# Tuning a helical minibinder against a HypC/HupF chaperone

The target is the hydrogenase assembly chaperone HypC/HupF from Thermoproteaceae: MCWAVPAVVQKIEGDTVWVDIGDGVPRPAVLGISDARVSPGDFVLVHAGVVISVLDFNAIEEFKKNYVELFTELAAASGEDVEKVREEVEKSFEEWLKTARERALEKQQNQYAVW

The starting design is a 65-residue minibinder with three helices: DEEILRMVEELEEIFSGLGNEAAMRILRKVKDRLAGADDDDDEETRRLRRAFRRAYDRAKRLFLQ

Computed backbone of the complex, before any changes:
């Protein structure tokens, strides 16, 4: 079973959506949502090379909440400080998203600013 | 516990790609506790297995939607 992975759109070239899964390396995907548009900086879910979801601000917050709750449950069961884990996992997610978005903006600027 | 260890490794791959060190630390702790578990099934180990299965089901809803 293939997992959908979170990614940030870096650029769109023709029918190809190039995404960043957090390492800054552009990876090709195709848009699988007929009524959706994507822009650099958008948060997406990618399954088997296909963009299957584009999350707006509210959807990102809900995703983050559930993402963090996954680890607070494990923290409780493994004897970790639940509130400390919550803060650390949430901060790491936010930094990942911020860094990926900044990278997408930087690539967009380079594409236009050369000339 | 071979199935559960495989499931932990699946999550490790996802969260390693996301670069979330806190998440990776928790997953490694879970993996170490379950890999070292005796088959005597003490109560703490059973609770951790159940919590992990619930967490894995939540991960499926997040990443398989």
């Amino acid at each position: 079973m293939c997992w959908a992975v979170p990614a940030v759109v870096q650029k769109i070239e023709g029918d190809t959506v190039w995404v960043d899964i957090g390492d800054g390396v552009p990876r090709p995907a195709v848009l699988g949502i007929s009524d959706a548009r994507v822009s650099p900086g958008d948060f997406v879910l990618v399954h088997a090379g296909v963009v299957i979801s584009v999350l707006d601000f509210n959807a990102i917050e809900e995703f983050k909440k559930n993402y963090v709750e996954l680890f607070t449950e494990l923290a409780a069961a493994s004897g970790e400080d639940v509130e400390k884990v919550r803060e650390e996992v949430e901060k790491s997610f936010e930094e990942w998203l911020k860094t990926a978005r900044e990278r997408a903006l930087e690539k967009q600027q380079n594409q236009y600013a050369v000339w | 516990d071979e199935e559960i260890l495989r499931m932990v490794e699946e999550l490790e791959e996802i969260f390693s790609g996301l670069g979330n060190e806190a998440a990776m630390r928790i997953l490694r702790k879970v993996k170490d506790r379950l890999a070292g578990a005796d088959d005597d099934d003490d109560e703490e180990t059973r609770r951790l297995r159940r919590a992990f299965r619930r967490a894995y089901d939540r991960a499926k809803r997040l990443f398989l939607q």

The site has two main parts. Near the target's N-terminus, Trp3 and Pro6 offer a nonpolar surface to binder helices 1 and 3. A target helix presents Tyr67, Leu70, Phe71 and Leu74, ends in the small residues Ala77 and Ser78, and is bordered by Glu69, Glu73, Glu80 and Glu88.

All structures and binding changes here are computational predictions, not observations. Each mutant is made from the running best binder and compared with it.

## Along the target helix

The first mutant, p.Glu12Ile/p.Ala22Glu/p.Leu48Ala, is predicted to bind better and becomes the running best. Binder position 12 has no stable contact before or after. Glu22 gives up alanine's contacts with target Glu88 and Val89 and puts a like charge near Glu88, while Ala48 keeps target Ala77 but loses Ser78. These changes do not explain the gain, though new contacts from binder Leu27 to target Leu74 and from binder Val30 to target Ala77 suggest that the helices settle differently.

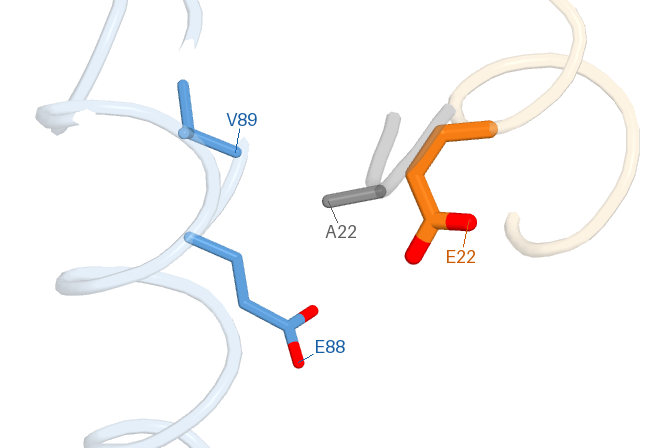
Position 22 in p.Ala22Glu, with the old side chain gray, the new one orange, and target Glu88 and Val89 blue. Only one of the repeated predictions is pictured each time, with dashes for its possible hydrogen bonds; the text follows the consensus of the predictions, so the two can differ.

With p.Arg33Gln/p.Ala55Trp, computed binding goes down sharply. Binder Ala55 lies against target Glu73 and Leu74, and tryptophan reaches Leu70 and Phe71 as well. Gln33 moves a hydrogen bond from the backbone of target Ala77 to that of Ser78. Meanwhile binder Val30 loses both of those residues, so the bulky ring may be wedging the helices apart.

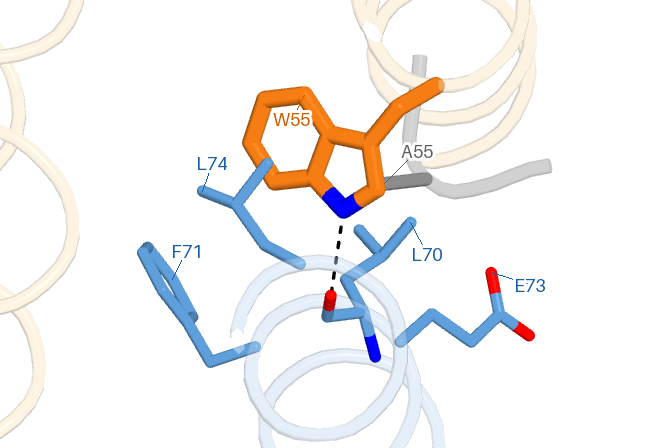
The p.Ala55Trp mutation beside target Leu70, Phe71, Glu73 and Leu74.

Next, p.Lys29Arg/p.Arg33Leu/p.Gln65Ile scores far below the running best. Arg29 preserves the salt bridge to target Glu80, and position 65 has no stable contact either way. Leucine's side chain cannot replace the hydrogen bond from Arg33 to the backbone of target Ala77, and binder Val30 again loses its contacts. Arginine suits the exposed carbonyls at the end of a helix, making its removal a plausible cost.

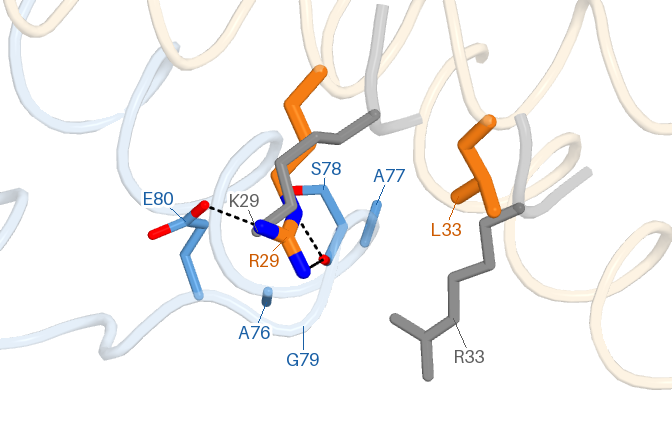
The p.Lys29Arg/p.Arg33Leu pair near target Ala77, Ser78 and Glu80.

The mutant p.Arg25Val/p.Arg54Glu/p.Ala55Asn is predicted to bind much more weakly. It cannot be placed reliably on the target, so only the old contacts offer clues. Binder Arg25 pairs with target Glu80, and binder Arg54 and Ala55 both touch target Glu73. Removing two positive charges and adding a negative one probably suits this acidic surface poorly, as might a polar amide beside target Leu74.

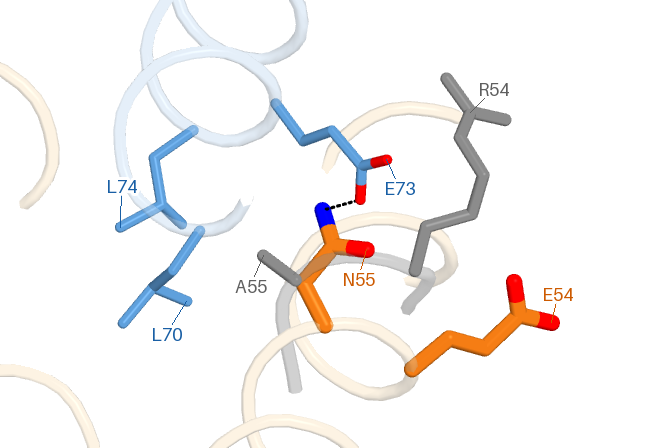
The p.Arg54Glu/p.Ala55Asn pair with target Leu70, Glu73 and Leu74.

## Around target Trp3 and the helix end

On its own, p.Ile14Leu is predicted to be helpful, and it is carried forward. Both side chains rest against target Trp3, but binder Leu11 now touches that ring while binder Glu10 stops doing so. Leucine branches farther from the backbone than isoleucine and is more comfortable in a helix, which may give a better nonpolar fit around the tryptophan.

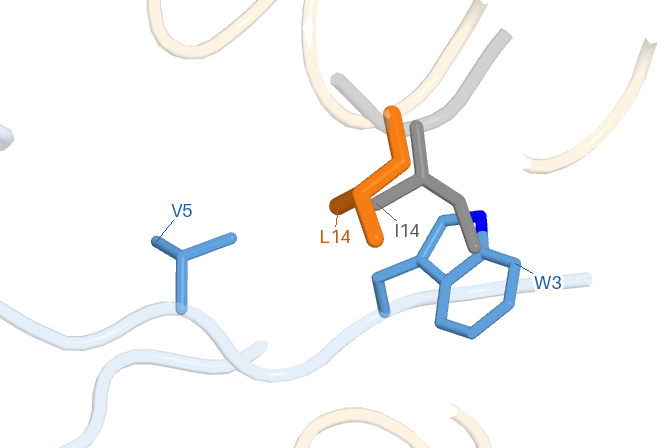
The p.Ile14Leu mutation next to target Trp3 and Val5.

Computed binding drops steeply for p.Leu14Val/p.Val30Tyr/p.Arg33Gln. Val14 still touches target Trp3, Tyr30 extends to target Leu74, and Gln33 again shifts its hydrogen bond to target Ser78. However, binder Ala51 loses target Ala76 and Ala77, and binder Ala55 loses target Leu74. The large tyrosine may gain its contact by displacing helix 3.

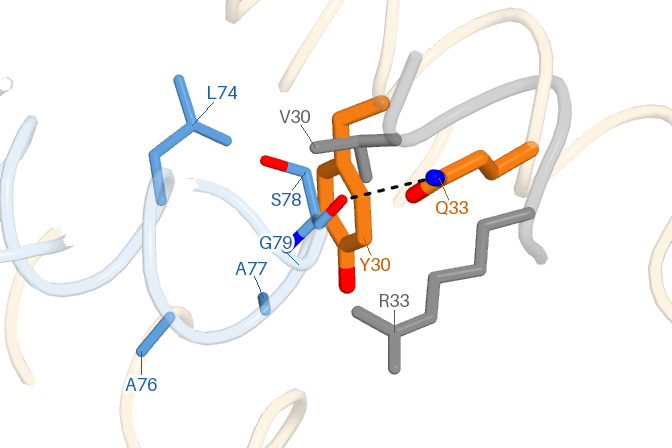
The p.Val30Tyr/p.Arg33Gln pair around target Leu74, Ala76, Ala77 and Ser78.

The combination p.Leu18Gly/p.Arg33Tyr/p.Leu64Arg is predicted to bind worse. Binder Leu18 covers target Val5 and Ile21, whereas glycine only grazes the loop around Ile21. Tyr33 loses the hydrogen bond to target Ala77, while Arg64 keeps target Trp3 and adds Cys2. The losses at positions 18 and 33 seem the likelier causes.

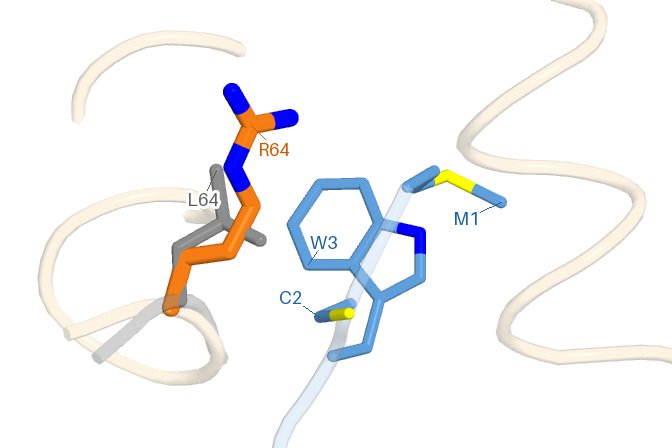
The p.Leu64Arg mutation by target Met1, Cys2 and Trp3.

## The faces of binder helices 2 and 3

The mutant p.Lys29Leu/p.Ala51Met/p.Ala59Glu scores far below the running best, and its bound position is uncertain. It removes the lysine that pairs with target Glu80 and enlarges two alanines: Ala51, which faces target Ala76 and Ala77, and Ala59, which faces target Leu70. Crowding, a buried charge and the missing salt bridge could all contribute.

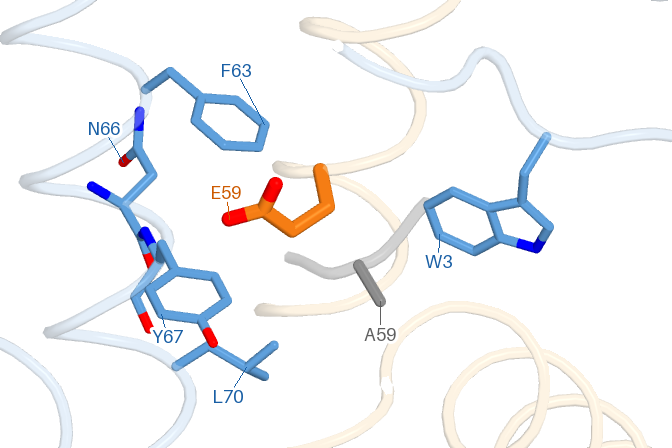
The p.Ala59Glu mutation among target Trp3, Phe63, Asn66, Tyr67 and Leu70.

The single mutation p.Ala59Val is predicted to be very harmful. Valine keeps target Leu70 and adds Trp3, yet binder Val30 separates from target Ala77 and Ser78, and binder Leu18 from target Ile21. Two extra methyl groups apparently suffice to shift the binder, suggesting that position 59 has little room for anything beyond alanine.

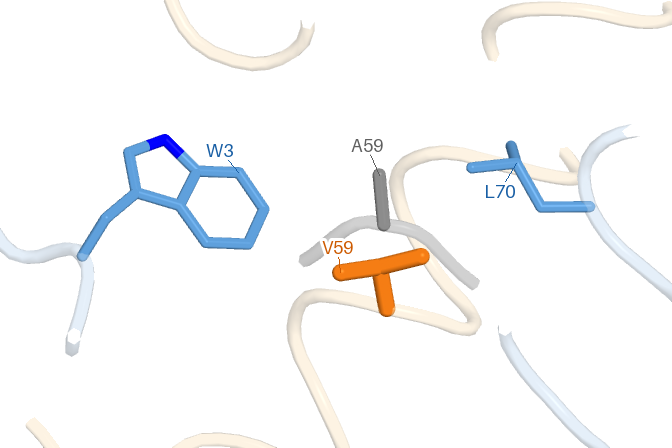
The p.Ala59Val mutation with target Trp3 and Leu70.

For p.Lys29Glu/p.Phe63Met/p.Leu64Asn, predicted binding is much weaker. Glu29 replaces a salt bridge to target Glu80 with a like charge. Binder Phe63 touches target Trp3, Ala4, Pro6, Phe63 and Tyr67; methionine loses Tyr67 and Ala4, including the main-chain hydrogen bond to the latter. Asn64 lets go of target Trp3. Both parts of the site suffer, so no single mutation can be blamed.

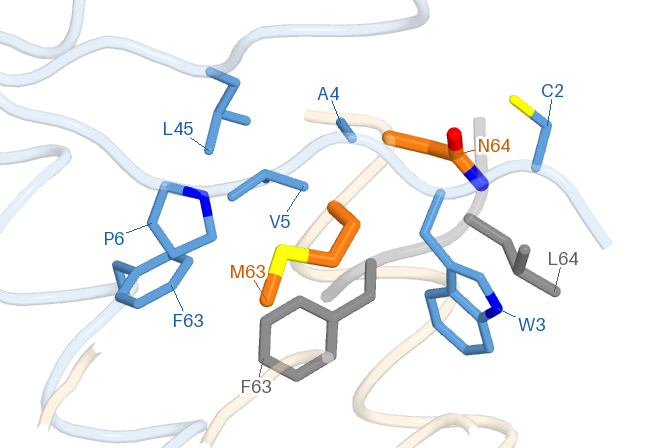
The p.Phe63Met/p.Leu64Asn pair near target Trp3, Ala4, Pro6 and Phe63.

With p.Val30Gln/p.Ala51Glu, the design is predicted to bind far worse. Gln30 gains a hydrogen bond to the backbone of target Ser78 but loses Ala77, and Glu51 touches target Ala76 and Ala77 just as alanine does. The contacts change too little to explain the drop, though stripping water from two larger polar side chains may be costly.

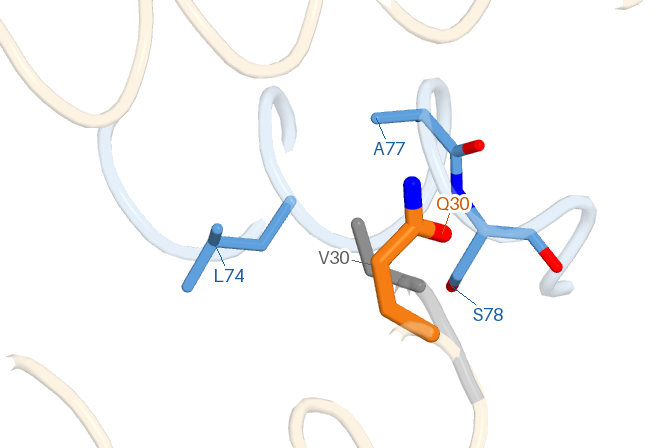
The p.Val30Gln mutation beside target Leu74, Ala77 and Ser78.

Computed binding goes far down with p.Glu22Arg/p.Arg33Leu/p.Arg58Glu. Arg22 forms a salt bridge with target Glu88, but Leu33 loses the hydrogen bond to target Ala77. Binder Arg58 lies across target Glu69 and Leu70, hydrogen-bonds to Asn66 and pairs with Glu73, whereas Glu58 merely brushes target Asn66. The nearby acids probably repel it, and the new salt bridge does not rescue the mutant.

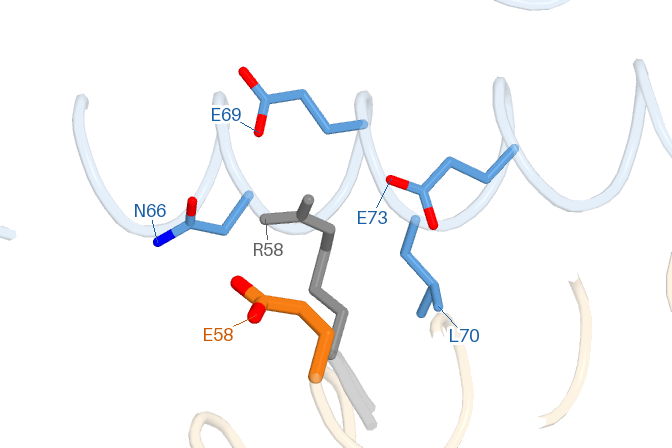
The p.Arg58Glu mutation facing target Asn66, Glu69, Leu70 and Glu73.

## The target's N-terminal segment

The mutant p.Leu18Met/p.Gly19Lys scores above the running best and takes its place. Met18 keeps target Val5 and trades Ile21 for Pro6, while binder Leu64 gains target Cys2. Lys19 replaces a glycine that has no stable contact, and sits near the like charge of target Arg27. Flexible methionine may fit the strand better, although the two mutations are not tested separately.

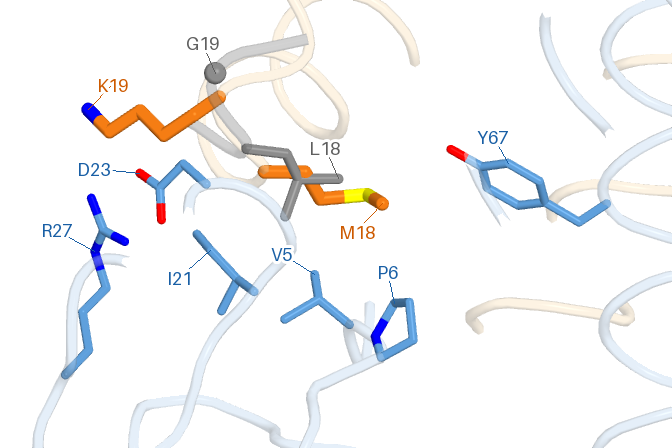
The p.Leu18Met/p.Gly19Lys pair with target Val5, Pro6, Ile21, Asp23 and Arg27.

The pair p.Asp1Ser/p.Lys60Arg leaves computed binding about the same and is not kept. Binder position 1 has no stable contact in either form. Arg60 leans on target Trp3 more fully than lysine does, with no evident benefit.

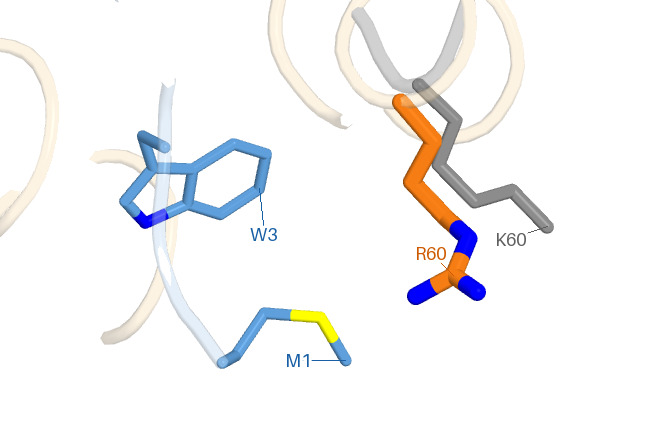
The p.Lys60Arg mutation near target Met1 and Trp3.

Next, p.Glu2Pro/p.Gly17Ile/p.Leu64Gly is predicted to bind more tightly, and all three mutations are carried forward. Pro2, like Glu2, makes no lasting contact. Gly17 only skims target Ile21, whereas isoleucine rests on target Val5. Gly64 gives up most of leucine's contact with target Met1, Cys2 and Trp3, but binder Lys60 now reaches target Met1 and binder Glu10 hydrogen-bonds with target Trp3. Better coverage of the strand and a more flexible tail are both plausible reasons.

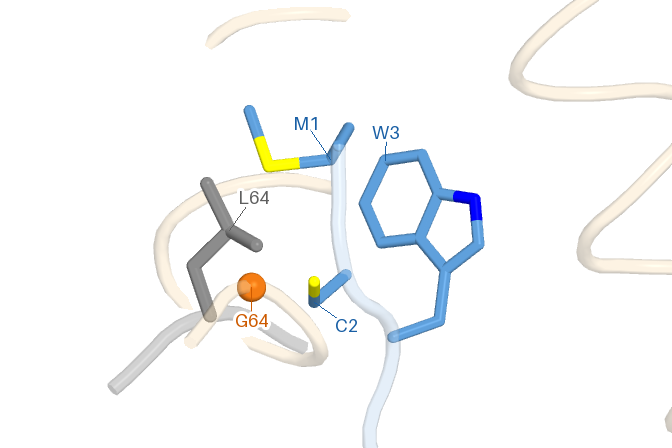
The p.Leu64Gly mutation beside target Met1, Cys2 and Trp3.

## The rim of binder helix 3

The mutation p.Ala48Arg is predicted to be harmless but no help, so alanine stays. Both residues touch target Ala77. Binder Arg33 moves its hydrogen bonding from target Ala76 and Ala77 to Ser78, and binder Lys19 pairs with target Asp23. Position 48 apparently has room for a long side chain.

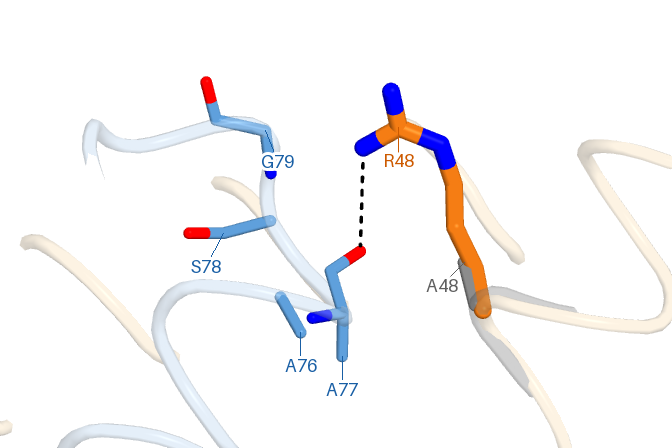
The p.Ala48Arg mutation by target Ala76, Ala77, Ser78 and Gly79.

The mutant p.Arg58Ile/p.Gln65Arg scores about level with the running best and is set aside. Ile58 still covers target Asn66, Glu69 and Leu70 without arginine's polar bonds, while binder Arg54 takes over the salt bridge to target Glu73, perhaps compensating. Arg65 keeps a main-chain hydrogen bond to target Cys2 and contact with Ile52, but loses Ala4 and His47.

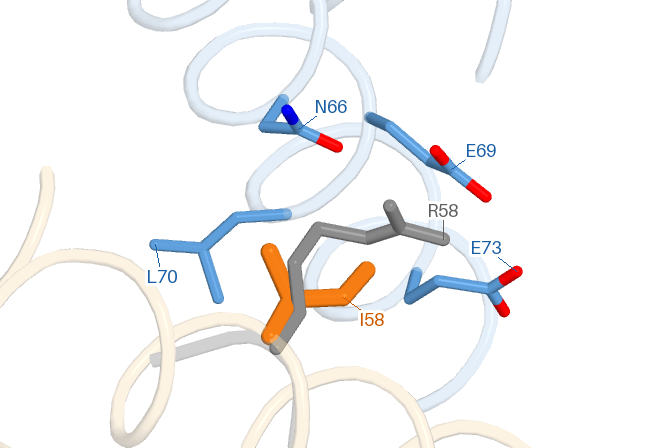
The p.Arg58Ile mutation against target Asn66, Glu69, Leu70 and Glu73.

With p.Lys60Glu, computed binding is essentially unchanged, and lysine is retained. Either side chain touches target Met1, suggesting that charge matters little here.

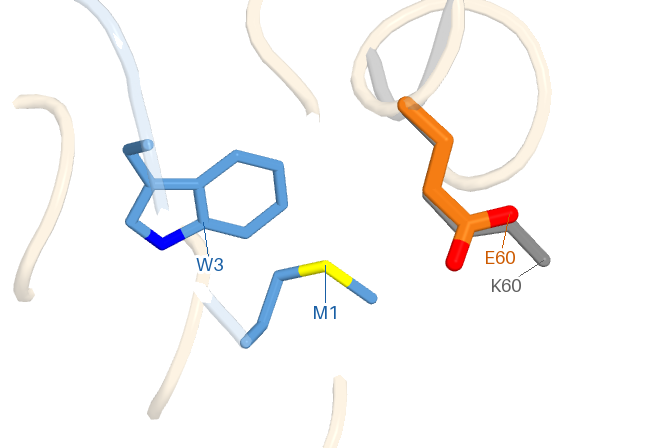
The p.Lys60Glu mutation with target Met1 and Trp3.

## What this target wants from a binder

The overall best is the design reached with p.Glu2Pro/p.Gly17Ile/p.Leu64Gly, which also carries p.Glu12Ile/p.Ala22Glu/p.Leu48Ala, p.Ile14Leu and p.Leu18Met/p.Gly19Lys. It is predicted to bind far better than the start, with a confidently modelled interface.

Its sequence is: DPEILRMVEELIELFSIMKNEEAMRILRKVKDRLAGADDDDDEETRRARRAFRRAYDRAKRLFGQ

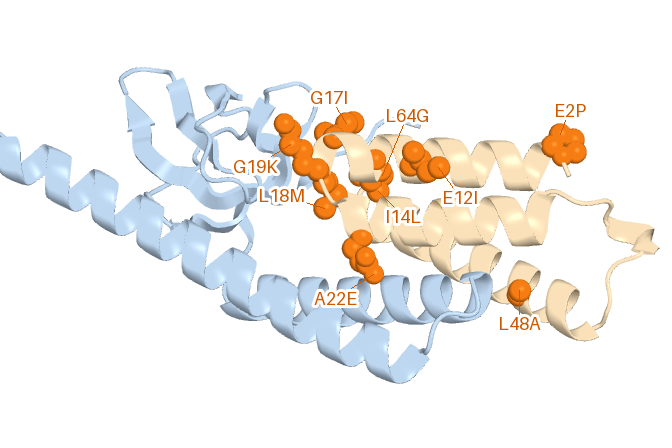
The final complex, with the target pale blue, the binder pale orange and side chains that differ from the start as orange spheres.

The predictions favor nonpolar coverage of target Trp3, Val5 and Pro6, supplied by binder Leu11, Leu14, Ile17, Met18 and Phe63. Of these, only leucine over isoleucine at position 14 is an isolated gain. Binder Phe15, Ile26, Leu27, Phe52 and Leu62 cover the target helix, although none is varied.

Where the helices meet closely, the predictions favor small nonpolar side chains. The clearest case is binder Ala59, with combined mutants pointing the same way for Val30, Ala51 and Ala55. Around the acidic border and helix end, they favor keeping binder Arg25, Lys29, Arg33 and Arg54, again on evidence from combined mutants. Binder position 58 accepts arginine or isoleucine, position 48 alanine or arginine, and position 60 either charge.

The models argue against bulk or polar groups at the close-fitting positions, and against acids at binder positions 29, 54 and 58. They also show why extra contacts alone are a poor guide: a larger side chain can touch more of this target while the rest of the binder loses its fit.